Side-chain replacements in a nanobody directed at a bacterial Ig-like domain

The surface covered by the nanobody (VHH) was a largely nonpolar patch of strands and adjoining loops on a bacterial Ig-like domain-containing protein from Bacillaceae. Isoleucine, leucine and methionine side chains lay among glycines, with a few polar and charged residues nearby. All structures and binding outcomes described here are computational predictions, not measurements, and experiments would be needed to confirm them.

Target sequence: MKKIFLFIVIFLFSLSACNKDHNIKDDQKFTSFKQSKHNDIPDHFKDKTIQFEMKIEPASFDKRTKHIPLVIRNNGDSILYGTPYELEVFQEDKWRKIPFQDNIAFTMIGIILDKGKTDNSEIGLDTDNLKYNVHPGYYRIVKEFSIGNGTGEKIKLSSIFQLK

Starting nanobody sequence: QVQLQESGGGLVQAGGSLRLSCAASGRTSDLLLMGWFRQAPGKEREFVATVFLLFGYPVYADFVKGRFTLSRDNAKNMVYLQMNSLKPEDTAVYYCGAQEATNKRVNIVSMDYWGQGTQVTVSS

Residues were numbered sequentially along each chain, without an antibody numbering scheme. In the starting model, CDR3 residues K104, V106 and I108 formed backbone hydrogen bonds with target I112, G110 and M108, respectively, in the manner of paired strands. In CDR2, F52, F55 and Y57 gathered around target L80, and F55 also lay against target S78, I79 and S146 to G148. Binder L32 in CDR1 met target I112, while framework residues F47 and R72 reached target M108 and G150. Each candidate was built on and compared with the baseline, meaning the best design up to that point.

F55M/V106T/N107L/I108L was disfavored by the calculation. The candidate could not be placed reliably on the target, so its new contacts were unknown. Loss of the broadly engaged F55 ring was a plausible cause, but could not be separated from the CDR3 replacements.

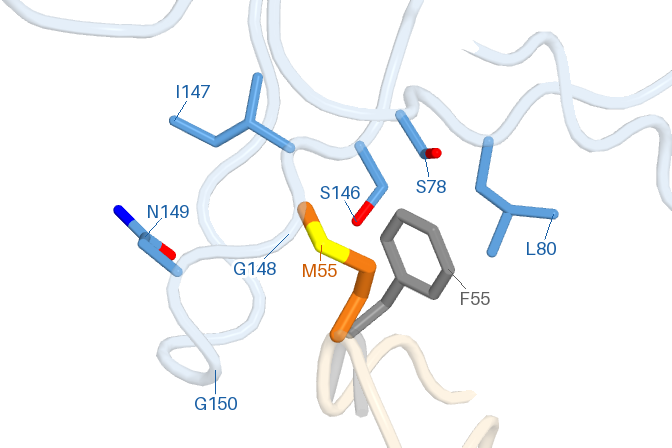
F55M overlaid on the earlier pose, with the old side chain gray, the new one orange, and target residues including S78, L80 and I147 blue. Only one of the repeated predictions is pictured each time, with dashes for its possible hydrogen bonds; a bond that most other predictions lack is treated as absent in the text.

G56D/V106I/N107E/V109E was predicted to weaken binding, and no dependable binding geometry emerged. Binder G56 had only grazed target G150 and G152, while N107 and V109 had lain close to target M108. Introducing three carboxylates, which are costly to strip of water, beside these uncharged residues may have been unfavorable.

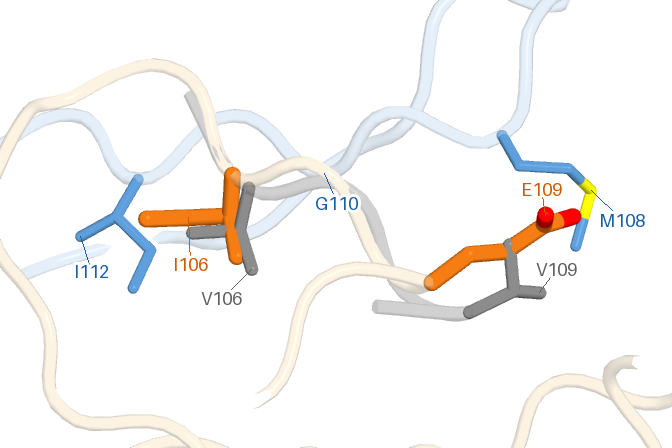
V106I and V109E with target M108, G110 and I112.

With L32F/F55L/G56N, predicted binding was greatly reduced. The replacements enlarged the side chain facing target I112, removed an aromatic ring beside target L80 and exchanged a flexible loop glycine. The modelled complex was too uncertain to show which change mattered.

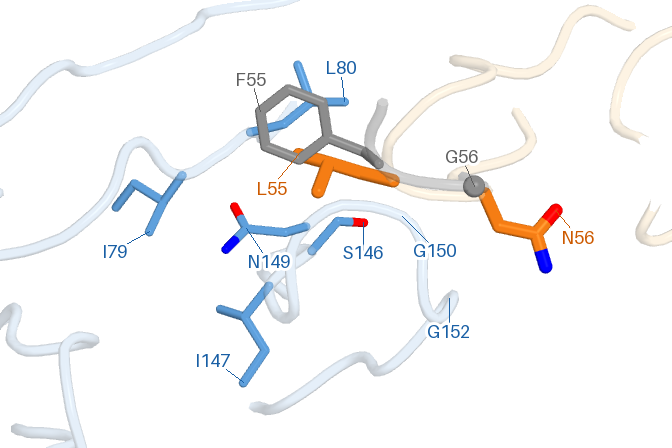
F55L and G56N with target residues including I79, L80, S146 and G152.

F55L/N107M/I108A came out far behind in the prediction and lacked a well-defined position on the target. Leucine offers less flat surface than phenylalanine, and alanine would hardly cover target M108 as binder I108 had. Both loops may therefore have lost nonpolar contact at once.

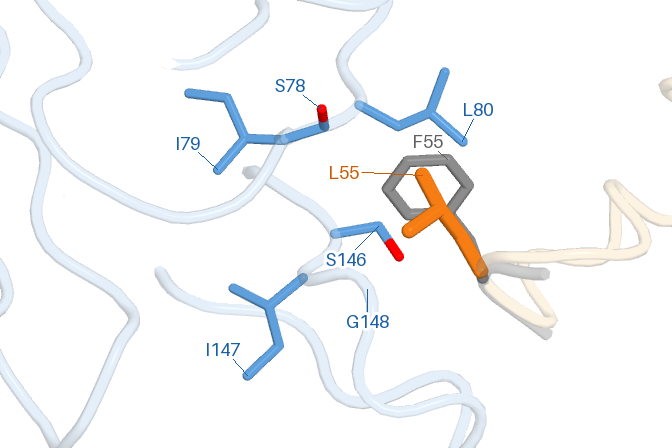
F55L overlaid on the earlier pose, with target S78 to L80 and S146 to G148.

K104R was predicted to strengthen binding. Arginine preserved the lysine's backbone hydrogen bond with target I112 and its salt bridge with target D114, and additionally rested against I112. Its longer side chain, ending in a flat charged group, apparently suited a spot where an acid adjoined a nonpolar residue. This candidate became the baseline.

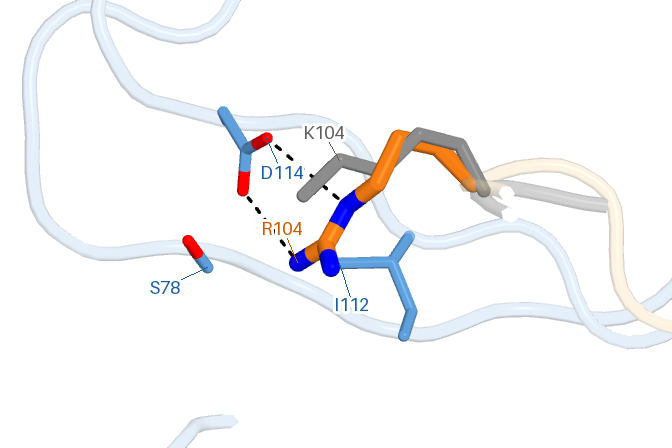
K104R with target S78, I112 and D114.

R104G was predicted to bind more weakly than the new baseline. Glycine only brushed target G110 to I112, and the salt bridge and side-chain packing disappeared. Even the backbone hydrogen bond with target I112 was lost, suggesting that a side chain here helped hold the main chain in register. R104 was retained.

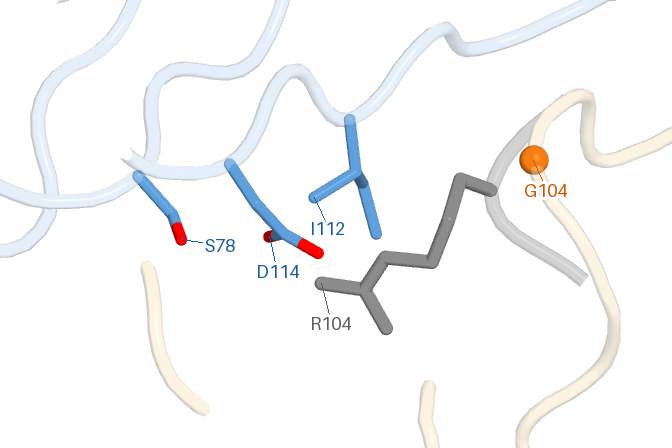
R104G with target S78, I112 and D114.

Y57Q left predicted binding essentially unchanged. Like tyrosine, glutamine lay against target L80, S146 and K154, and it added a hydrogen bond to S146. The aromatic ring thus seemed dispensable, and the new polar contact brought no clear net gain. The replacement was not adopted.

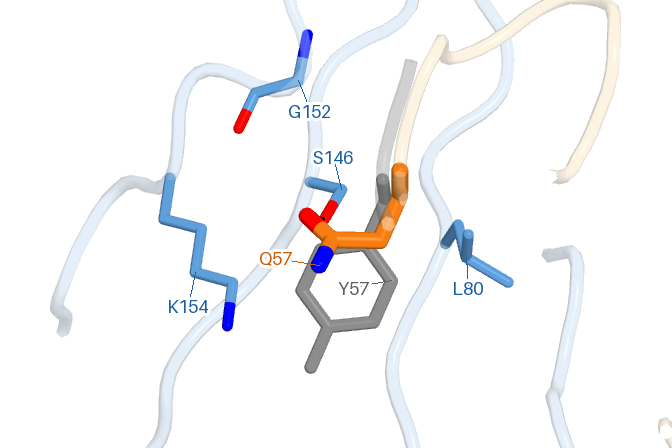
Y57Q with target L80, S146, G152 and K154.

F52E was strongly disfavored by the calculation, which no longer yielded a trustworthy complex. Binder F52 had leaned on target L80. A leucine offers a carboxylate neither a countercharge nor a side-chain hydrogen bond, so the likely penalty was that of placing a charge against nonpolar surface.

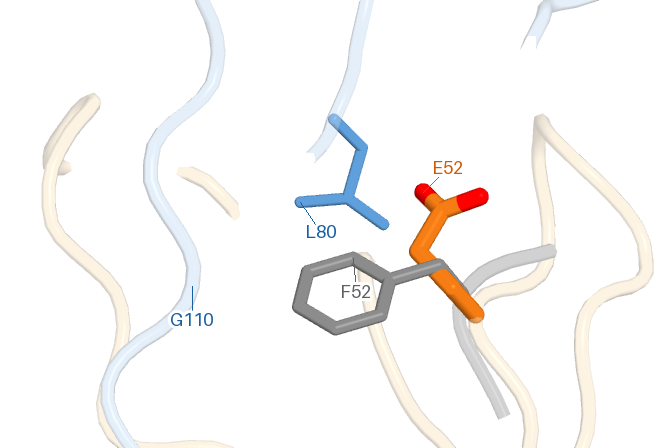
F52E with target L80 and G110.

L32R/F55L/R104W/R105A was predicted to bind much more weakly, with no reliable arrangement of the two proteins. It put a charge where binder L32 had met target I112, removed the F55 ring, gave up the charge that paired with target D114, and truncated the side chain that had covered target I109 and I111. Any of these could have contributed, and their effects could not be told apart.

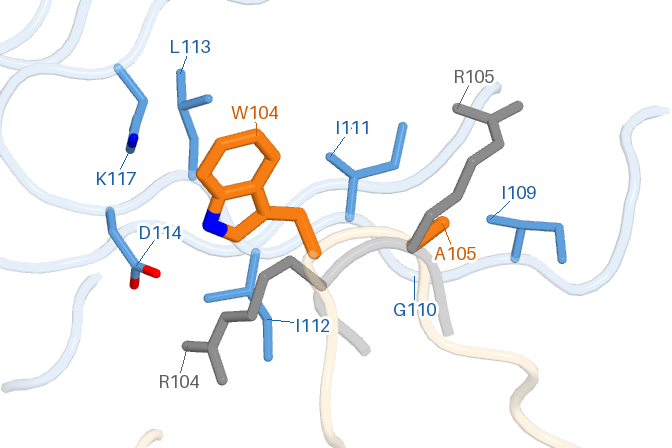
R104W and R105A overlaid on the earlier pose, with target I109 to D114 and K117.

L54F came out about level with the baseline in the prediction. Leucine had scarcely reached target G148 and G150, whereas phenylalanine settled against G148. This extra contact with a loop glycine seemed to contribute little, and L54 was kept.

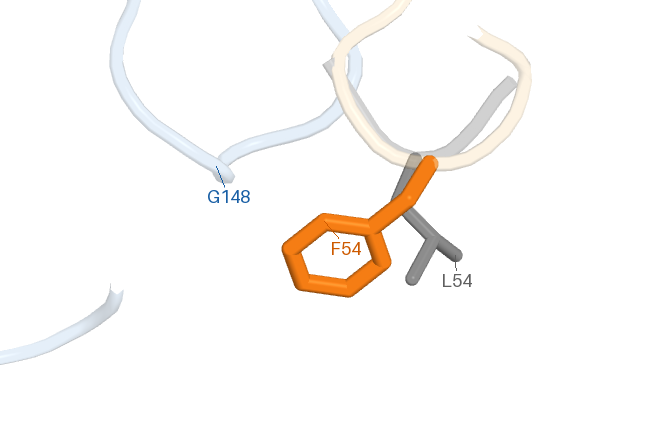
L54F with target G148.

F55H was predicted to weaken binding substantially, and the nanobody's placement became uncertain. F55 had spanned target S78 to L80 and S146 to G148, with a backbone hydrogen bond to target G152. Histidine is also aromatic but is smaller and more polar, so this single replacement suggested that the site depended on the size and hydrophobicity of the phenyl ring.

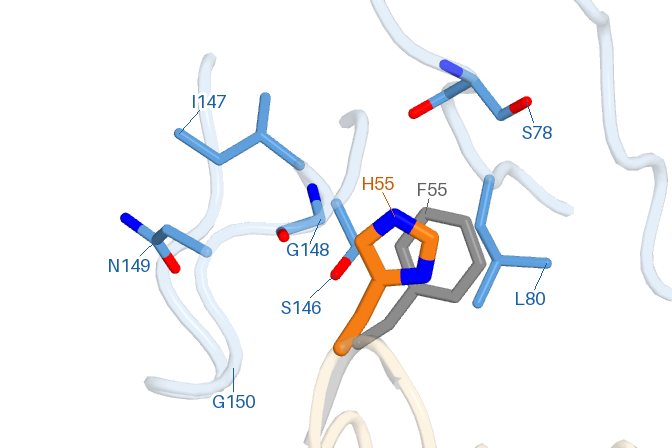
F55H overlaid on the earlier pose, with target S78, L80 and S146 to G150.

Y57Q/P58T/V106I was favored by the calculation. Binder I106 kept the backbone hydrogen bond with target G110 and, with one more carbon than valine, gained packing against target G110 and I112. Q57 touched target L80 and hydrogen-bonded to S146, while neither proline nor threonine at binder position 58 made a persistent contact. Because Y57Q alone had been neutral, the added packing at 106 was a reasonable explanation, although an effect of removing the proline could not be excluded. All three replacements entered the baseline.

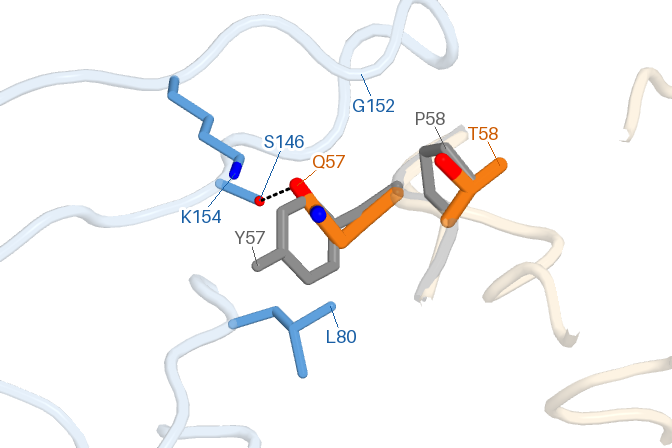
Y57Q and P58T with target L80, S146, G152 and K154.

For F55Y/G56P/R104T/R105K, predicted binding was sharply reduced, and the new contacts could not be assigned. Tyrosine added a hydroxyl to a closely surrounded ring, which in this baseline also reached target I112, and proline would restrict the adjacent backbone. Threonine could not reproduce the salt bridge from binder R104 to target D114. These were all plausible costs, and the effect of lysine at 105, beside target I109, remained unknown.

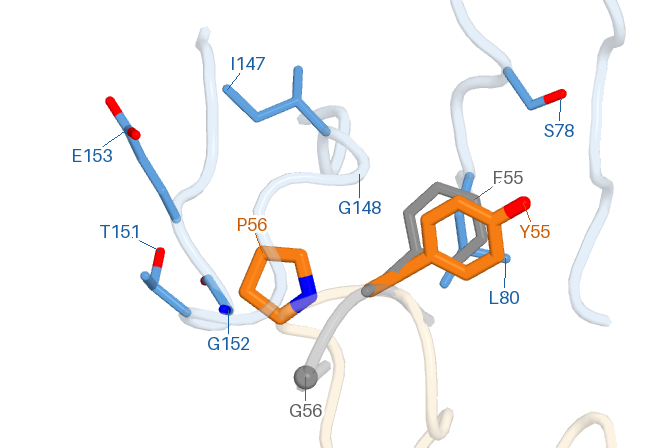
F55Y and G56P overlaid on the earlier pose, with target residues including S78, L80, I147 and G152.

F52I/Q57D/R104I came out behind in the prediction. Binder I52 still met target L80, and D57 kept the glutamine's contacts while adding a salt bridge with target K154. Binder N107 also gained contact with target I109. However, I104 retained only the backbone hydrogen bond, losing both the packing against target I112 and the salt bridge with D114. That loss may have outweighed the gains, in keeping with the result for R104G, and the baseline stood.

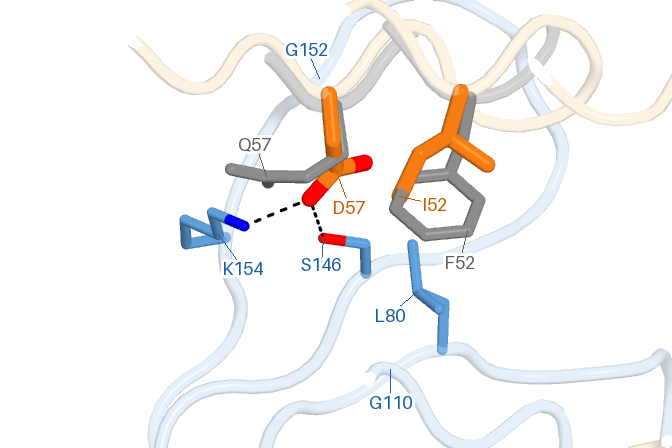
Q57D and F52I with target L80, G110, S146, G152 and K154.

F52V/G56N/Q57A/I108L was predicted to bind more tightly. Binder L108 preserved the backbone hydrogen bond and packing with target M108 and extended its reach to target I109 and G110, perhaps because leucine branches farther from the backbone than isoleucine. V52 maintained contact with target L80 despite its smaller size. N56 only skimmed the target loop at G150 to G152, A57 gave up the hydrogen bond to target S146, and binder L32 loosened from target I112. The wider contact of L108 was the clearest structural gain, but no candidate tested it alone. All four replacements were carried forward.

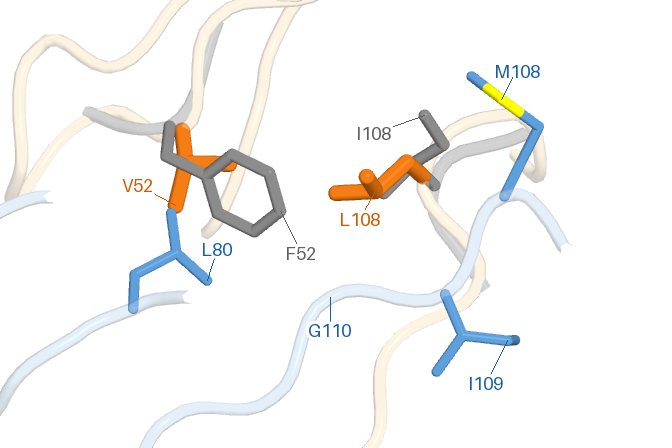
I108L and F52V with target L80, M108, I109 and G110.

L32V/I106M/L108K was heavily disfavored by the calculation. Binder M106 made the same contacts as isoleucine, and V32 lost what had been only a marginal approach to target I112. K108 still engaged target M108 but no longer covered I109 and G110, and framework F47 lost its own contact with target M108. A charge in this nonpolar cluster was the most likely cause, although the other replacements may have contributed. The backbone hydrogen bonds at 106 and 108 survived, suggesting that strand pairing alone was insufficient.

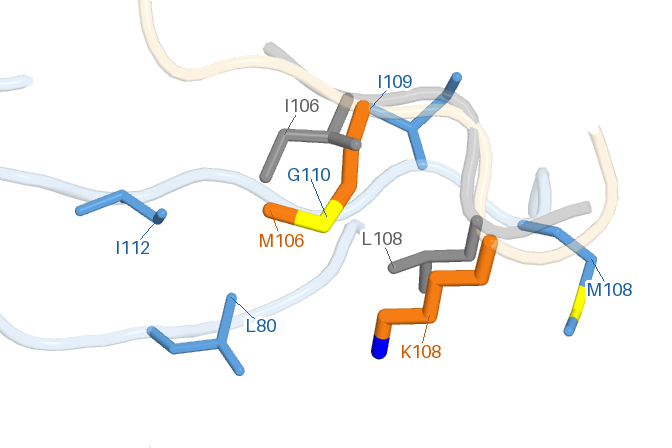
I106M and L108K with target L80, M108 to G110 and I112.

R104H/I106V/N107W reduced predicted binding. Binder H104 kept its backbone hydrogen bond but stopped packing against target I112, and offered target D114 a hydrogen bond in place of the salt bridge. V106 still touched target G110 but fell short of I112. The new contact between binder W107 and target I109 apparently did not make up for these losses.

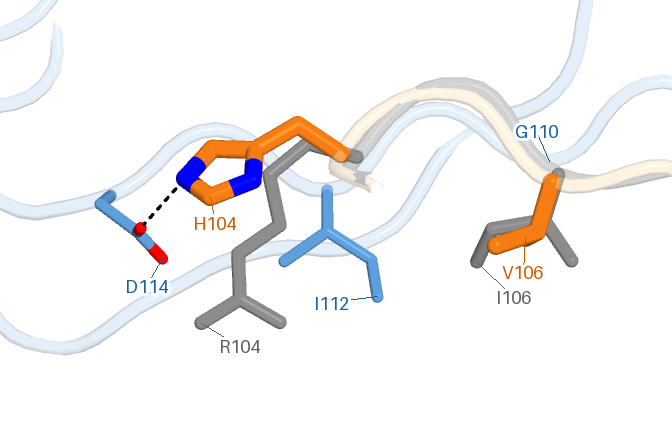
R104H and I106V with target G110, I112 and D114.

V52W/T58W/R105I/N107F was predicted to bind far more weakly. Binder W52 reached beyond target L80 to G110 and I112, F107 lay against target T107 and I109, I105 met target I109 instead of I111, and W58 hardly engaged the target. Binder L32 and N56 gained contacts with target I112 and G150, respectively. At the same time, binder I106 and L108 lost their packing against target G110, and V109 lost its contact with target M108. The bulky tryptophan at 52 may have crowded these CDR3 side chains away from the strand, although its effect was not isolated.

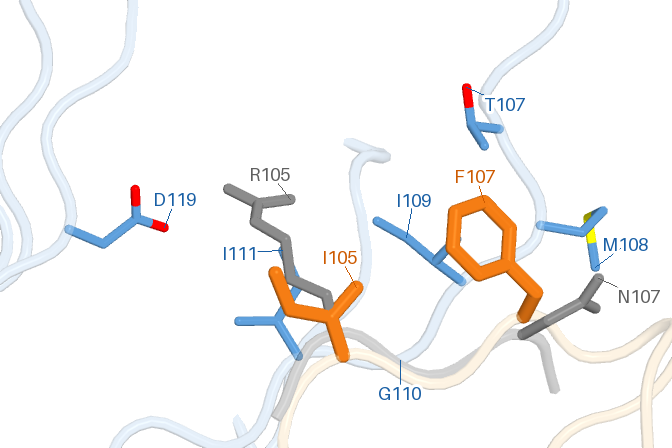
R105I and N107F with target T107 to I111 and D119.

The best design overall carried F52V/G56N/Y57A/P58T/K104R/V106I/I108L relative to the starting nanobody. It came out far ahead of the start in the prediction, and its interface was modelled with confidence.

Final nanobody sequence: QVQLQESGGGLVQAGGSLRLSCAASGRTSDLLLMGWFRQAPGKEREFVATVVLLFNATVYADFVKGRFTLSRDNAKNMVYLQMNSLKPEDTAVYYCGAQEATNRRINLVSMDYWGQGTQVTVSS

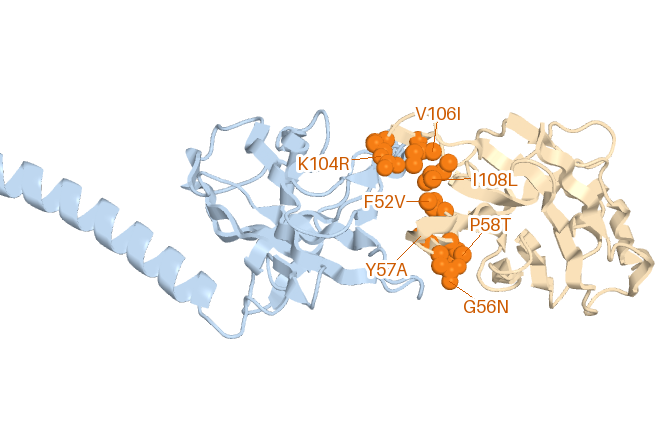
The final complex, with the target pale blue, the nanobody pale orange, and side chains that differ from the start as orange spheres.

Taken together, the predictions favored a binder whose CDR3 paired its backbone with target M108, G110 and I112 and covered that stretch with closely fitting side chains. Arginine was preferred at binder position 104, where it both lay against target I112 and formed a salt bridge with D114. Isoleucine at 106 and leucine at 108 supplied nonpolar contact around target G110, although each was favored only in combination with other replacements. Binder F47 and V109 flanked target M108, and R105 lay against target I111.

In CDR2, the predictions favored keeping phenylalanine at 55, since every candidate that replaced it fell behind, and a nonpolar residue at 52 facing target L80, for which valine sufficed. Binder positions 54 and 57 were more permissive, and added contacts there brought no evident benefit. The changes to avoid were a charge at 52, loss of the phenyl ring at 55 and loss of the positive side chain at 104. Combined replacements also argued, less directly, against a charge at 108, several acids beside the uncharged surface, and large aromatic residues that gained contacts at the expense of the existing CDR3 packing.